Interviewer: The target is transcription elongation factor GreA, with this sequence: MAKEIILTQEGIEELKHELKHLLEVVRPQVIEELVEARNQGDLSENADYDAARNRQAEVEARIKELETMISKAKLIEDSSTTDGAIKIGSKVKFIMLNTKQTREVKIVGAVEADPFKGLISNESPIAKAILGKKVGESVEVKDINAPYSIEIKEVN

The starting minibinder is: SDEDKRLLARLMKEYGFAGDDVDAMFEDFEVYLGLIPKQPKTPEEMEAAMREFLRRKKELRAQ

Backbone model:
Amino acid sequence: MAKEIILTQEGIEELKHELKHLLEVVRPQVIEELVEARNQGDLSENADYDAARNRQAEVEARIKELETMISKAKLIEDSSTTDGAIKIGSKVKFIMLNTKQTREVKIVGAVEADPFKGLISNESPIAKAILGKKVGESVEVKDINAPYSIEIKEVN
Amino acid sequence: SDEDKRLLARLMKEYGFAGDDVDAMFEDFEVYLGLIPKQPKTPEEMEAAMREFLRRKKELRAQ
């Protein structure tokens, strides 16, 4: 199944900027290098041509990757209807199942993140575990040194 | 782990938290790890994460 990509508006703009750079600057440069290498036609130029062909393949693969990421992110933005599911911008109160202590966070983009102010990146392990979840769900926070479980108590 | 708790206890003394409950501080640190995007993978990265965590707690205490 295709993996959904959750991005802030700033994150989407970064991907679009990289895509634009590849399309307008890098790909034309690689095409020029291929033409120049082929036009020289010497035995020593076969290696230069092969290197340029490999770079072209890398650039085209990255372009496809970026186009896919932007398309998937766009689909998530178009699903703006809120029915209680946690999304970027949500303020979430949860309880630590091992200690019964309650904590509150707000999910933001990486630029605004400050865990000591309760502002967590959408890429943090807790945010990854709770995005798309609803009140009453219990989830395990993974991809950390000591995984732990939480239960969602409130979403605002 | 016990090794990580002992490291945290040593660093707590360095940052002025010698009188604080080590188990409670370690619990807060584990929650902190879930709140940051880049996870420490080596002992050196773990120590750096603990130092940043304690530095920020010290700054908030001074306010």

Designer: Every structure and binding outcome here is a prediction from modelled complexes, not a measurement.

Interviewer: The first candidate is p.Asp28Glu, in the binder's helix 2, where Asp28 grazes target Arg103. What would you expect it to do to binding?

Designer: Probably nothing, going by the prediction, so the starting sequence remains the working design. Glu28 keeps the negative charge and reaches further, but finds no lasting contact with the target.

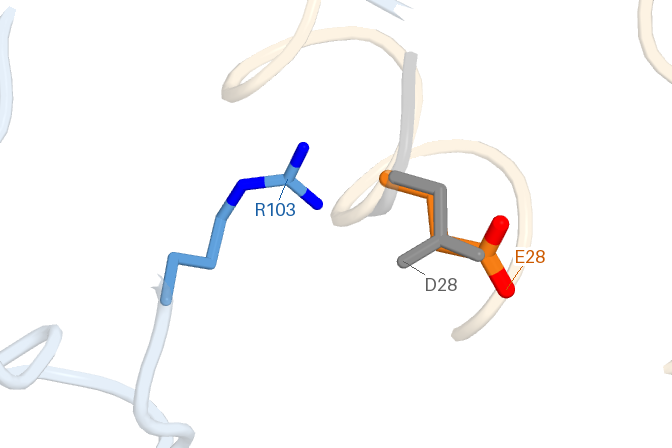
The edit p.Asp28Glu beside target Arg103, with the old side chain gray, the new one orange and the target residue blue. In every panel, a dashed line is a polar contact in that particular model; the text follows the consensus of the predictions, so the two can differ.

Interviewer: Would I regret ordering p.Glu27Asp + p.Ile36Ser? Binder Glu27 in helix 2 brushes target Thr99, and loop residue Ile36 brushes target Pro115, Ser124 and Pro125.

Designer: Probably; predicted binding gets worse. The model cannot place this candidate reliably, so there are no new contacts to interpret, and neither edit can be singled out.

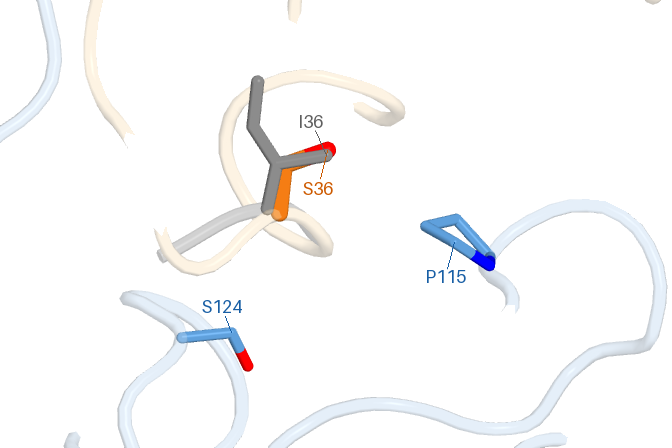
The edit p.Ile36Ser with target Pro115 and Ser124.

Interviewer: Any benefit from p.Asp28Arg + p.Gly34Lys + p.Leu60Tyr? In helix 2, Asp28 grazes target Arg103 and Gly34 hydrogen-bonds to target Ile126, backbone to backbone. Leu60 in helix 3 rests on target Phe116.

Designer: None; it's a predicted liability, with no dependable pose. Arginine could repel target Arg103, or lysine could crowd the backbone pairing, but those are guesses.

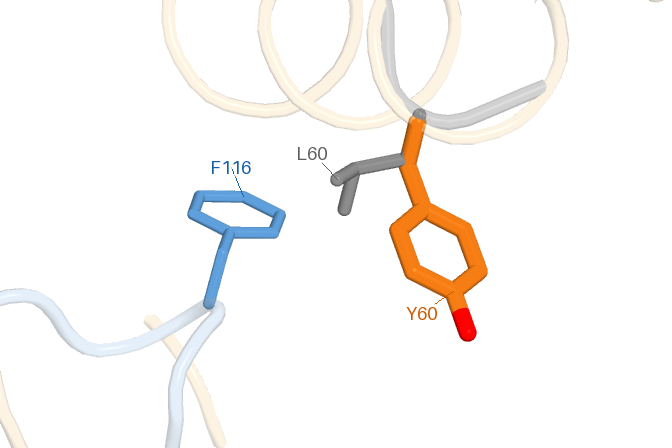
The edit p.Leu60Tyr near target Phe116, with the candidate laid onto the earlier design's pose.

Interviewer: Is p.Leu35Met predicted to make it bind better? Leu35, in helix 2, sits against target Pro115, Ile120 and Ile126.

Designer: Yes, predicted binding goes up, and this becomes the working design. Met35 keeps target Pro115 and Ile120 but gives up Ile126. Its flexible, unbranched side chain may fit this hydrophobic patch more comfortably.

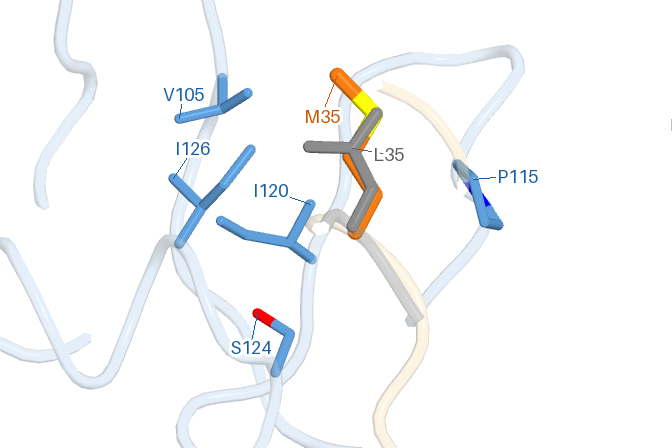
The edit p.Leu35Met among target Val105, Pro115, Ile120, Ser124 and Ile126.

Interviewer: What do you expect from p.Ile36Ser alone? That loop isoleucine now leans on target Pro115.

Designer: It's predicted to weaken binding, so Ile36 stays. Serine only skims target Pro115, Ser124 and Pro125, and a small polar group likely cannot replace isoleucine's hydrophobic bulk.

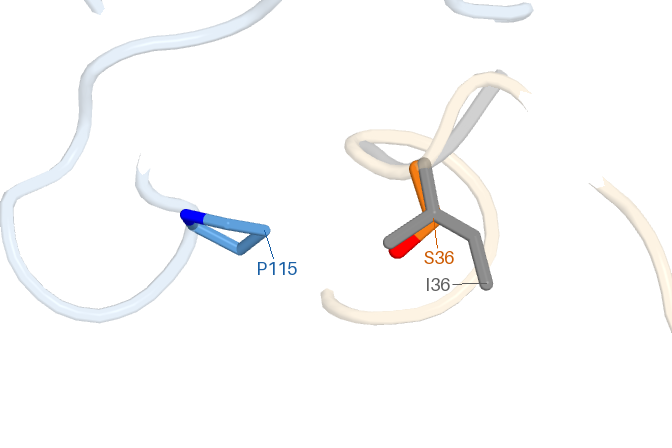
The edit p.Ile36Ser beside target Pro115.

Interviewer: Is p.Leu60Val something I'd regret? Leu60, in helix 3, lies against target Phe116.

Designer: Not really; predicted binding is about unchanged, and the edit isn't kept. The shorter valine hardly reaches the ring, which suggests that close contact here is dispensable.

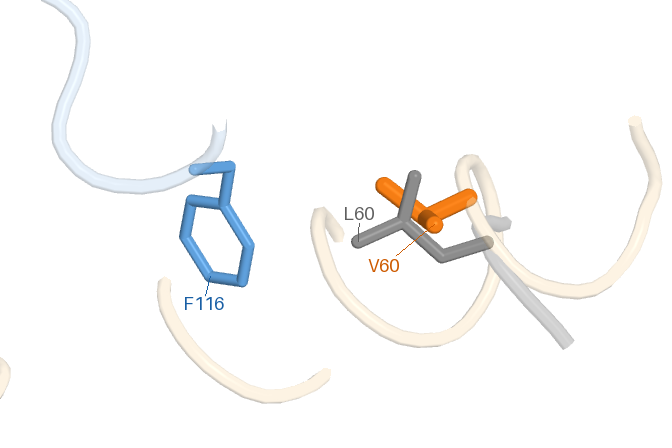
The edit p.Leu60Val beside target Phe116.

Interviewer: Any gain from p.Val31Phe + p.Gly34Ser in helix 2? Val31 rests on target Met96 and Arg103, and Gly34 has its backbone bond to target Ile126.

Designer: No predicted benefit or harm, so neither is kept. Phe31 adds target Phe94 and Ile126. Ser34 retains the backbone bond, meets target Ile126, Ile144 and Tyr148, and hydrogen-bonds to that tyrosine. However, binder Glu27 loses its packing on target Thr99, as does binder Met46 on target Asn145, so gains and losses may cancel.

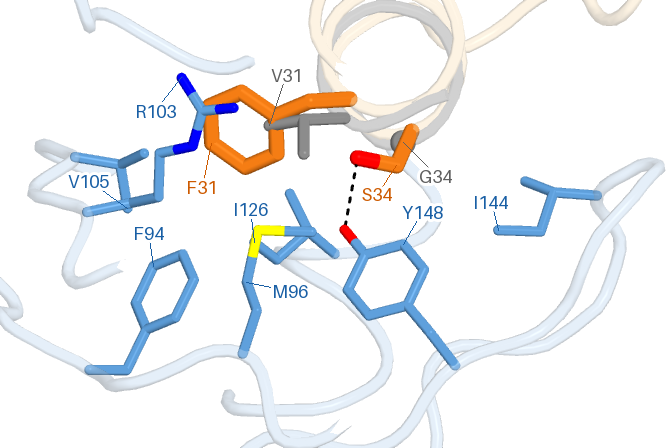
The edits p.Val31Phe + p.Gly34Ser among target Phe94, Met96, Arg103, Ile126, Ile144 and Tyr148.

Interviewer: Does p.Leu33Phe + p.Ile36Thr + p.Gln39Tyr improve predicted binding? Leu33 in helix 2 grazes target Pro125 and Ile144. In the binder's loop, Ile36 meets target Pro115 and Gln39 meets target Pro125.

Designer: No, it's predicted to bind far worse. No reliable pose emerges. The new aromatic rings might crowd the area around target Pro125, but the edits' effects can't be separated.

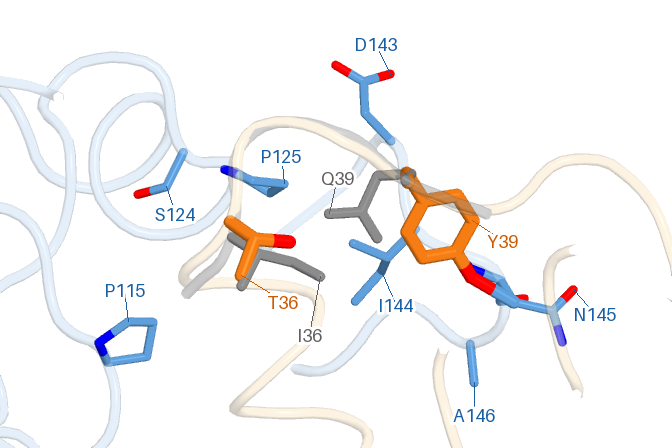
The edits p.Ile36Thr + p.Gln39Tyr near target Pro115, Ser124, Pro125 and Ile144.

Interviewer: What would p.Ser1Met do, if anything? Ser1, at the binder's N-terminus, lightly touches target Asn145.

Designer: Next to nothing to predicted binding, and it isn't carried forward. Met1 settles against target Ala146, but a contact from a presumably mobile chain end may be worth little.

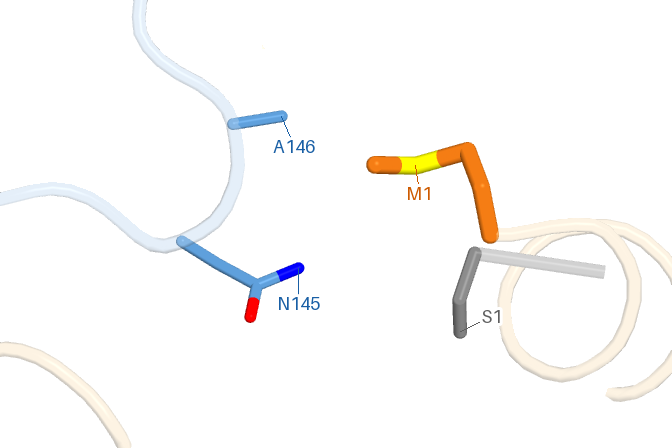
The edit p.Ser1Met with target Asn145 and Ala146.

Interviewer: Would I regret p.Glu30Asn + p.Lys57Met? Glu30 in helix 2 has a backbone hydrogen bond to target Tyr148, and Lys57 in helix 3 just reaches target Phe116.

Designer: No, predicted binding improves, and both join the working design. Asn30 keeps the bond, while Met57 lies against target Phe116. Extra nonpolar cover for that ring is a plausible reason, though removing the charge at binder position 30 could also matter.

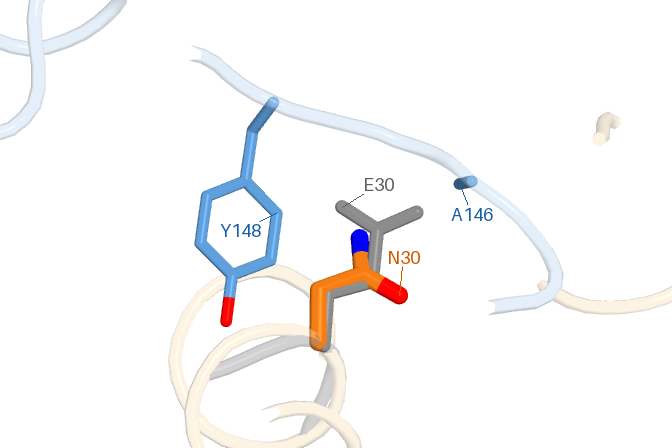
The edit p.Glu30Asn with target Ala146 and Tyr148.

Interviewer: Any benefit from p.Tyr32Val? Tyr32, in helix 2, presses on target Pro115 and Phe116.

Designer: None; the prediction makes it a liability. Val32 keeps target Phe116 but loses Pro115. The broad aromatic ring probably spans the pair in a way that valine cannot.

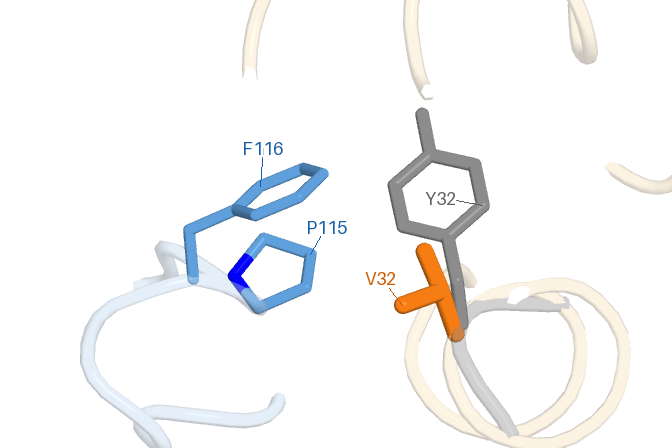
The edit p.Tyr32Val beside target Pro115 and Phe116.

Interviewer: Is p.Glu27Asp + p.Phe53His + p.Leu60Phe expected to bind better? Binder Glu27 now hydrogen-bonds to target Asn98 and rests on Thr99. Phe53 and Leu60, in helix 3, both contact target Phe116.

Designer: No, modelled binding is worse. The shorter Asp27 keeps target Thr99 but loses the hydrogen bond. His53 stays on target Phe116, while binder Phe60 and Met57 no longer sit against it. Either loss could contribute.

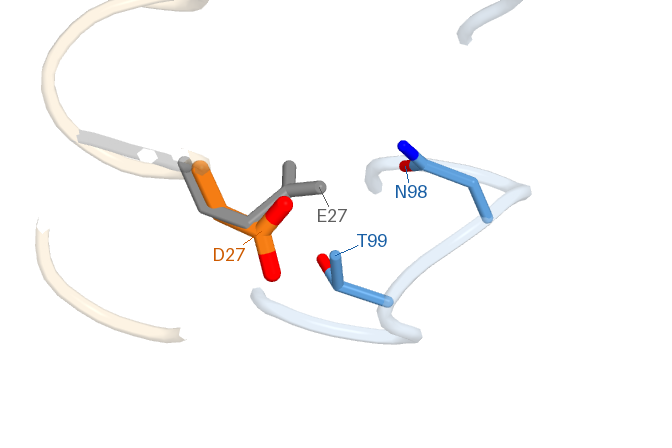
The edit p.Glu27Asp with target Asn98 and Thr99.

Interviewer: What should p.Ile36Thr do by itself? In the working design, this loop residue only skims target Pro115, Ser124 and Pro125.

Designer: It's expected to weaken binding. Thr36 actually rests against target Pro115, so the contacts don't explain it. Since serine also fares worse, isoleucine's hydrophobic bulk may help shape the binder's loop.

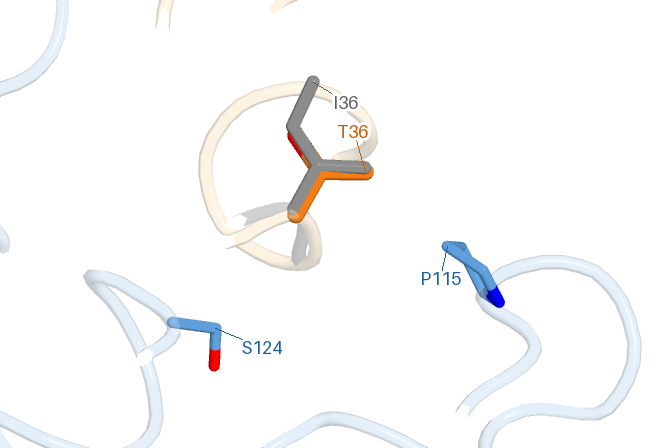
The edit p.Ile36Thr with target Pro115 and Ser124.

Interviewer: Would I regret ordering p.Val31Thr? Val31, in helix 2, lies against target Met96 and Arg103.

Designer: Not really; expected binding is about the same, and Val31 stays. Threonine keeps both contacts and adds a backbone hydrogen bond to target Tyr148, while binder Pro37 gains target Ser121. Its valine-like shape probably explains the tolerance.

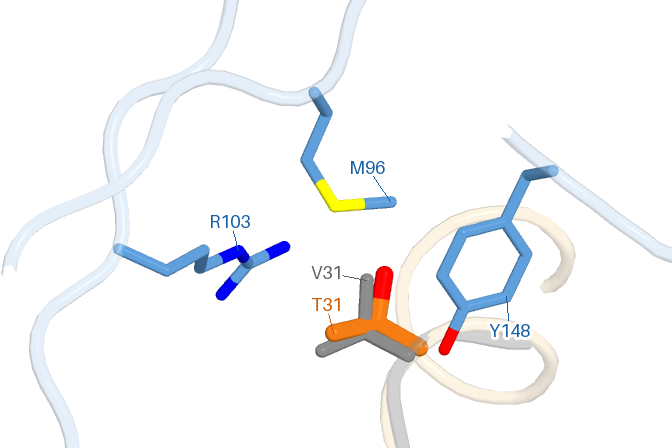
The edit p.Val31Thr among target Met96, Arg103 and Tyr148.

Interviewer: Any benefit from p.Leu8Ile + p.Phe26Met + p.Asp28Glu? Leu8 in helix 1 and Phe26 in helix 2 have no consistent target contact. Binder Asp28 now forms a salt bridge with target Arg103.

Designer: Yes, a predicted benefit, and all three enter the working design. Glu28 keeps the salt bridge, and Ile8 and Met26 still lack steady partners on the target. The contacts leave the gain unexplained; altered packing within the binder is one possibility.

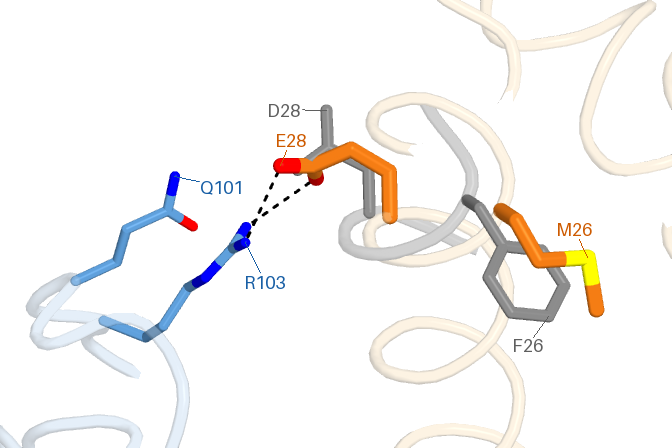
The edits p.Phe26Met + p.Asp28Glu with target Gln101 and Arg103.

Interviewer: Is p.Ser1Gly predicted to make it bind better? The N-terminal serine currently has no stable contact with the target.

Designer: Yes, computed binding goes up, so the working design takes Gly1. It has no stable contact either, and the interface offers no explanation.

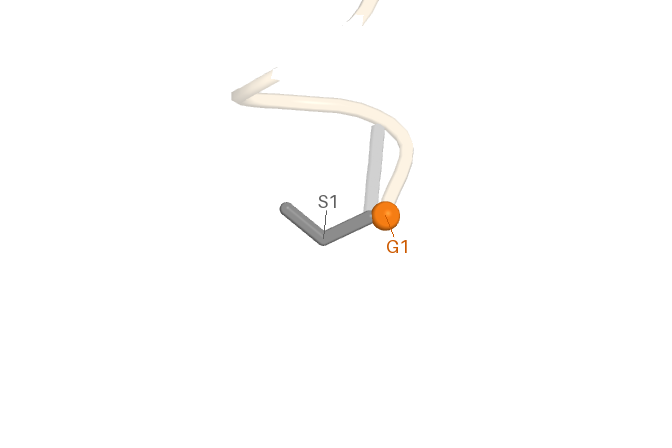
The edit p.Ser1Gly, with no target residue close enough to be drawn.

Interviewer: What do you expect from p.Leu33Met + p.Ile36Pro + p.Pro37Glu? Leu33 in helix 2 brushes target Pro125, Ile144 and Asn145. In the binder's loop, Ile36 skims target Pro115, Ser124 and Pro125, and Pro37 rests on target Glu123.

Designer: A large drop in predicted binding. Met33 grazes target Pro125 and Ile144, Pro36 sits on target Pro115, and Glu37 keeps target Glu123 while hydrogen-bonding to Ser121. Binder Met35 gains target Ile126, and binder Asn30 gains target Ala146 but loses its bond to Tyr148. Moving the proline may strain the loop, and the neighbouring glutamates may repel.

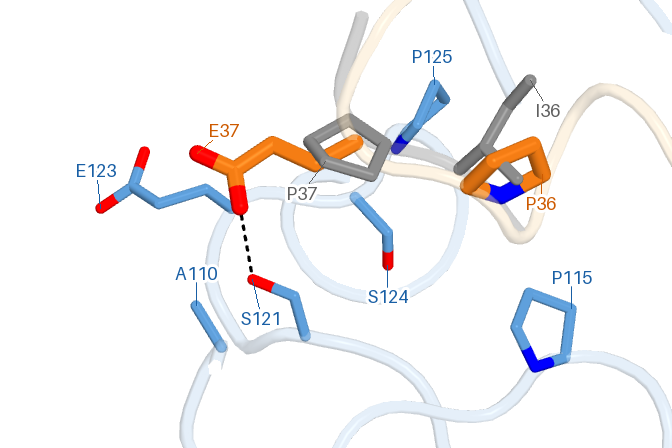
The edits p.Ile36Pro + p.Pro37Glu near target Pro115, Ser121, Glu123, Ser124 and Pro125.

Interviewer: Is p.Val31Ile + p.Arg56Asn an order I'd regret? Binder Val31 contacts target Met96 and Arg103, now with a backbone hydrogen bond to Tyr148. Arg56 in helix 3 forms a salt bridge with target Asp114 and leans on Phe116.

Designer: Not really; predicted binding holds level, and the working design stands. Ile31 loses only target Arg103, and Asn56 keeps target Phe116 without the salt bridge. Binder Asn30 loses its bond to target Tyr148, and binder Met57 leaves target Phe116. Binder Ile36 and Pro37 settle onto target Pro115 and Ser121 respectively, perhaps compensating.

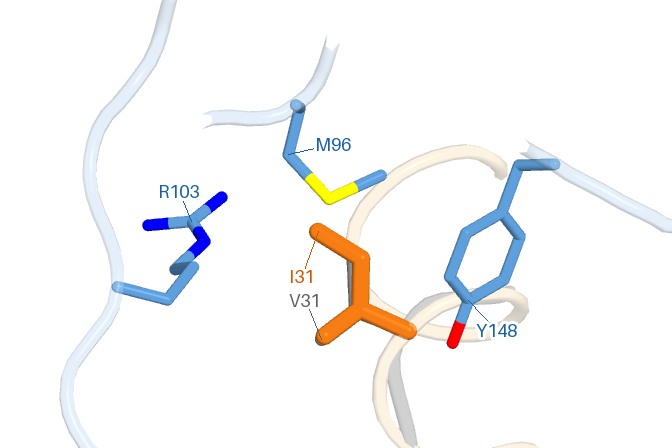
The edit p.Val31Ile among target Met96, Arg103 and Tyr148.

Interviewer: Which design comes out best overall?

Designer: The one carrying p.Ser1Gly + p.Leu8Ile + p.Phe26Met + p.Asp28Glu + p.Glu30Asn + p.Leu35Met + p.Lys57Met. It's predicted to bind far better than the start, with a confidently modelled interface. Its sequence is: GDEDKRLIARLMKEYGFAGDDVDAMMEEFNVYLGMIPKQPKTPEEMEAAMREFLRRMKELRAQ

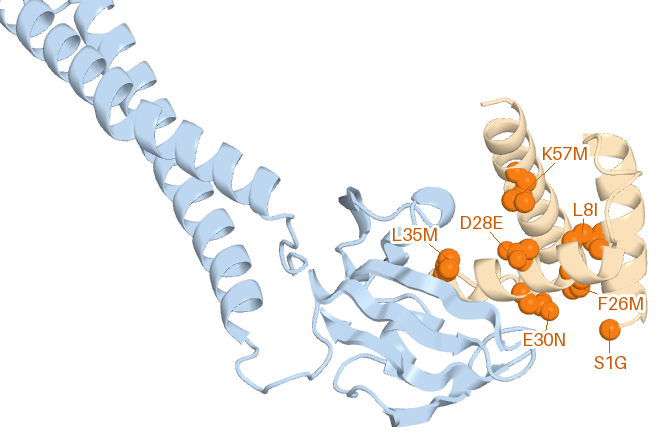
The whole final complex, with the target pale blue, the binder pale orange and side chains that differ from the start as orange spheres.

Interviewer: So what does this target want from a binder?

Designer: The predictions favor nonpolar cover for target Pro115, Phe116 and Ile120. On the binder, that means an aromatic Tyr32 and a flexible Met35, with Phe53, Arg56, Met57 and Leu60 gathered around the target's phenylalanine. Valine is tolerated at position 60.

Helix 2 also supplies backbone hydrogen bonds, from Gly34 to target Ile126 and from Asn30 and Val31 to target Tyr148. Position 31 lies on target Met96 and accepts several side chains without a predicted gain. Glutamates suit binder positions 27 and 28, reaching target Asn98 and Arg103 respectively. The salt bridge from binder Arg56 to target Asp114 appears dispensable, at least alongside p.Val31Ile.

The predictions also favor leaving the binder's loop intact, with a hydrophobic Ile36, Pro37 against target Glu123, and Gln39 against target Pro125 and Ile144. They argue against small polar residues at position 36, shrinking Tyr32 to valine, and above all changing Leu33 and that loop together. Added contacts alone are a poor guide, since some predicted gains come with no new contact at all.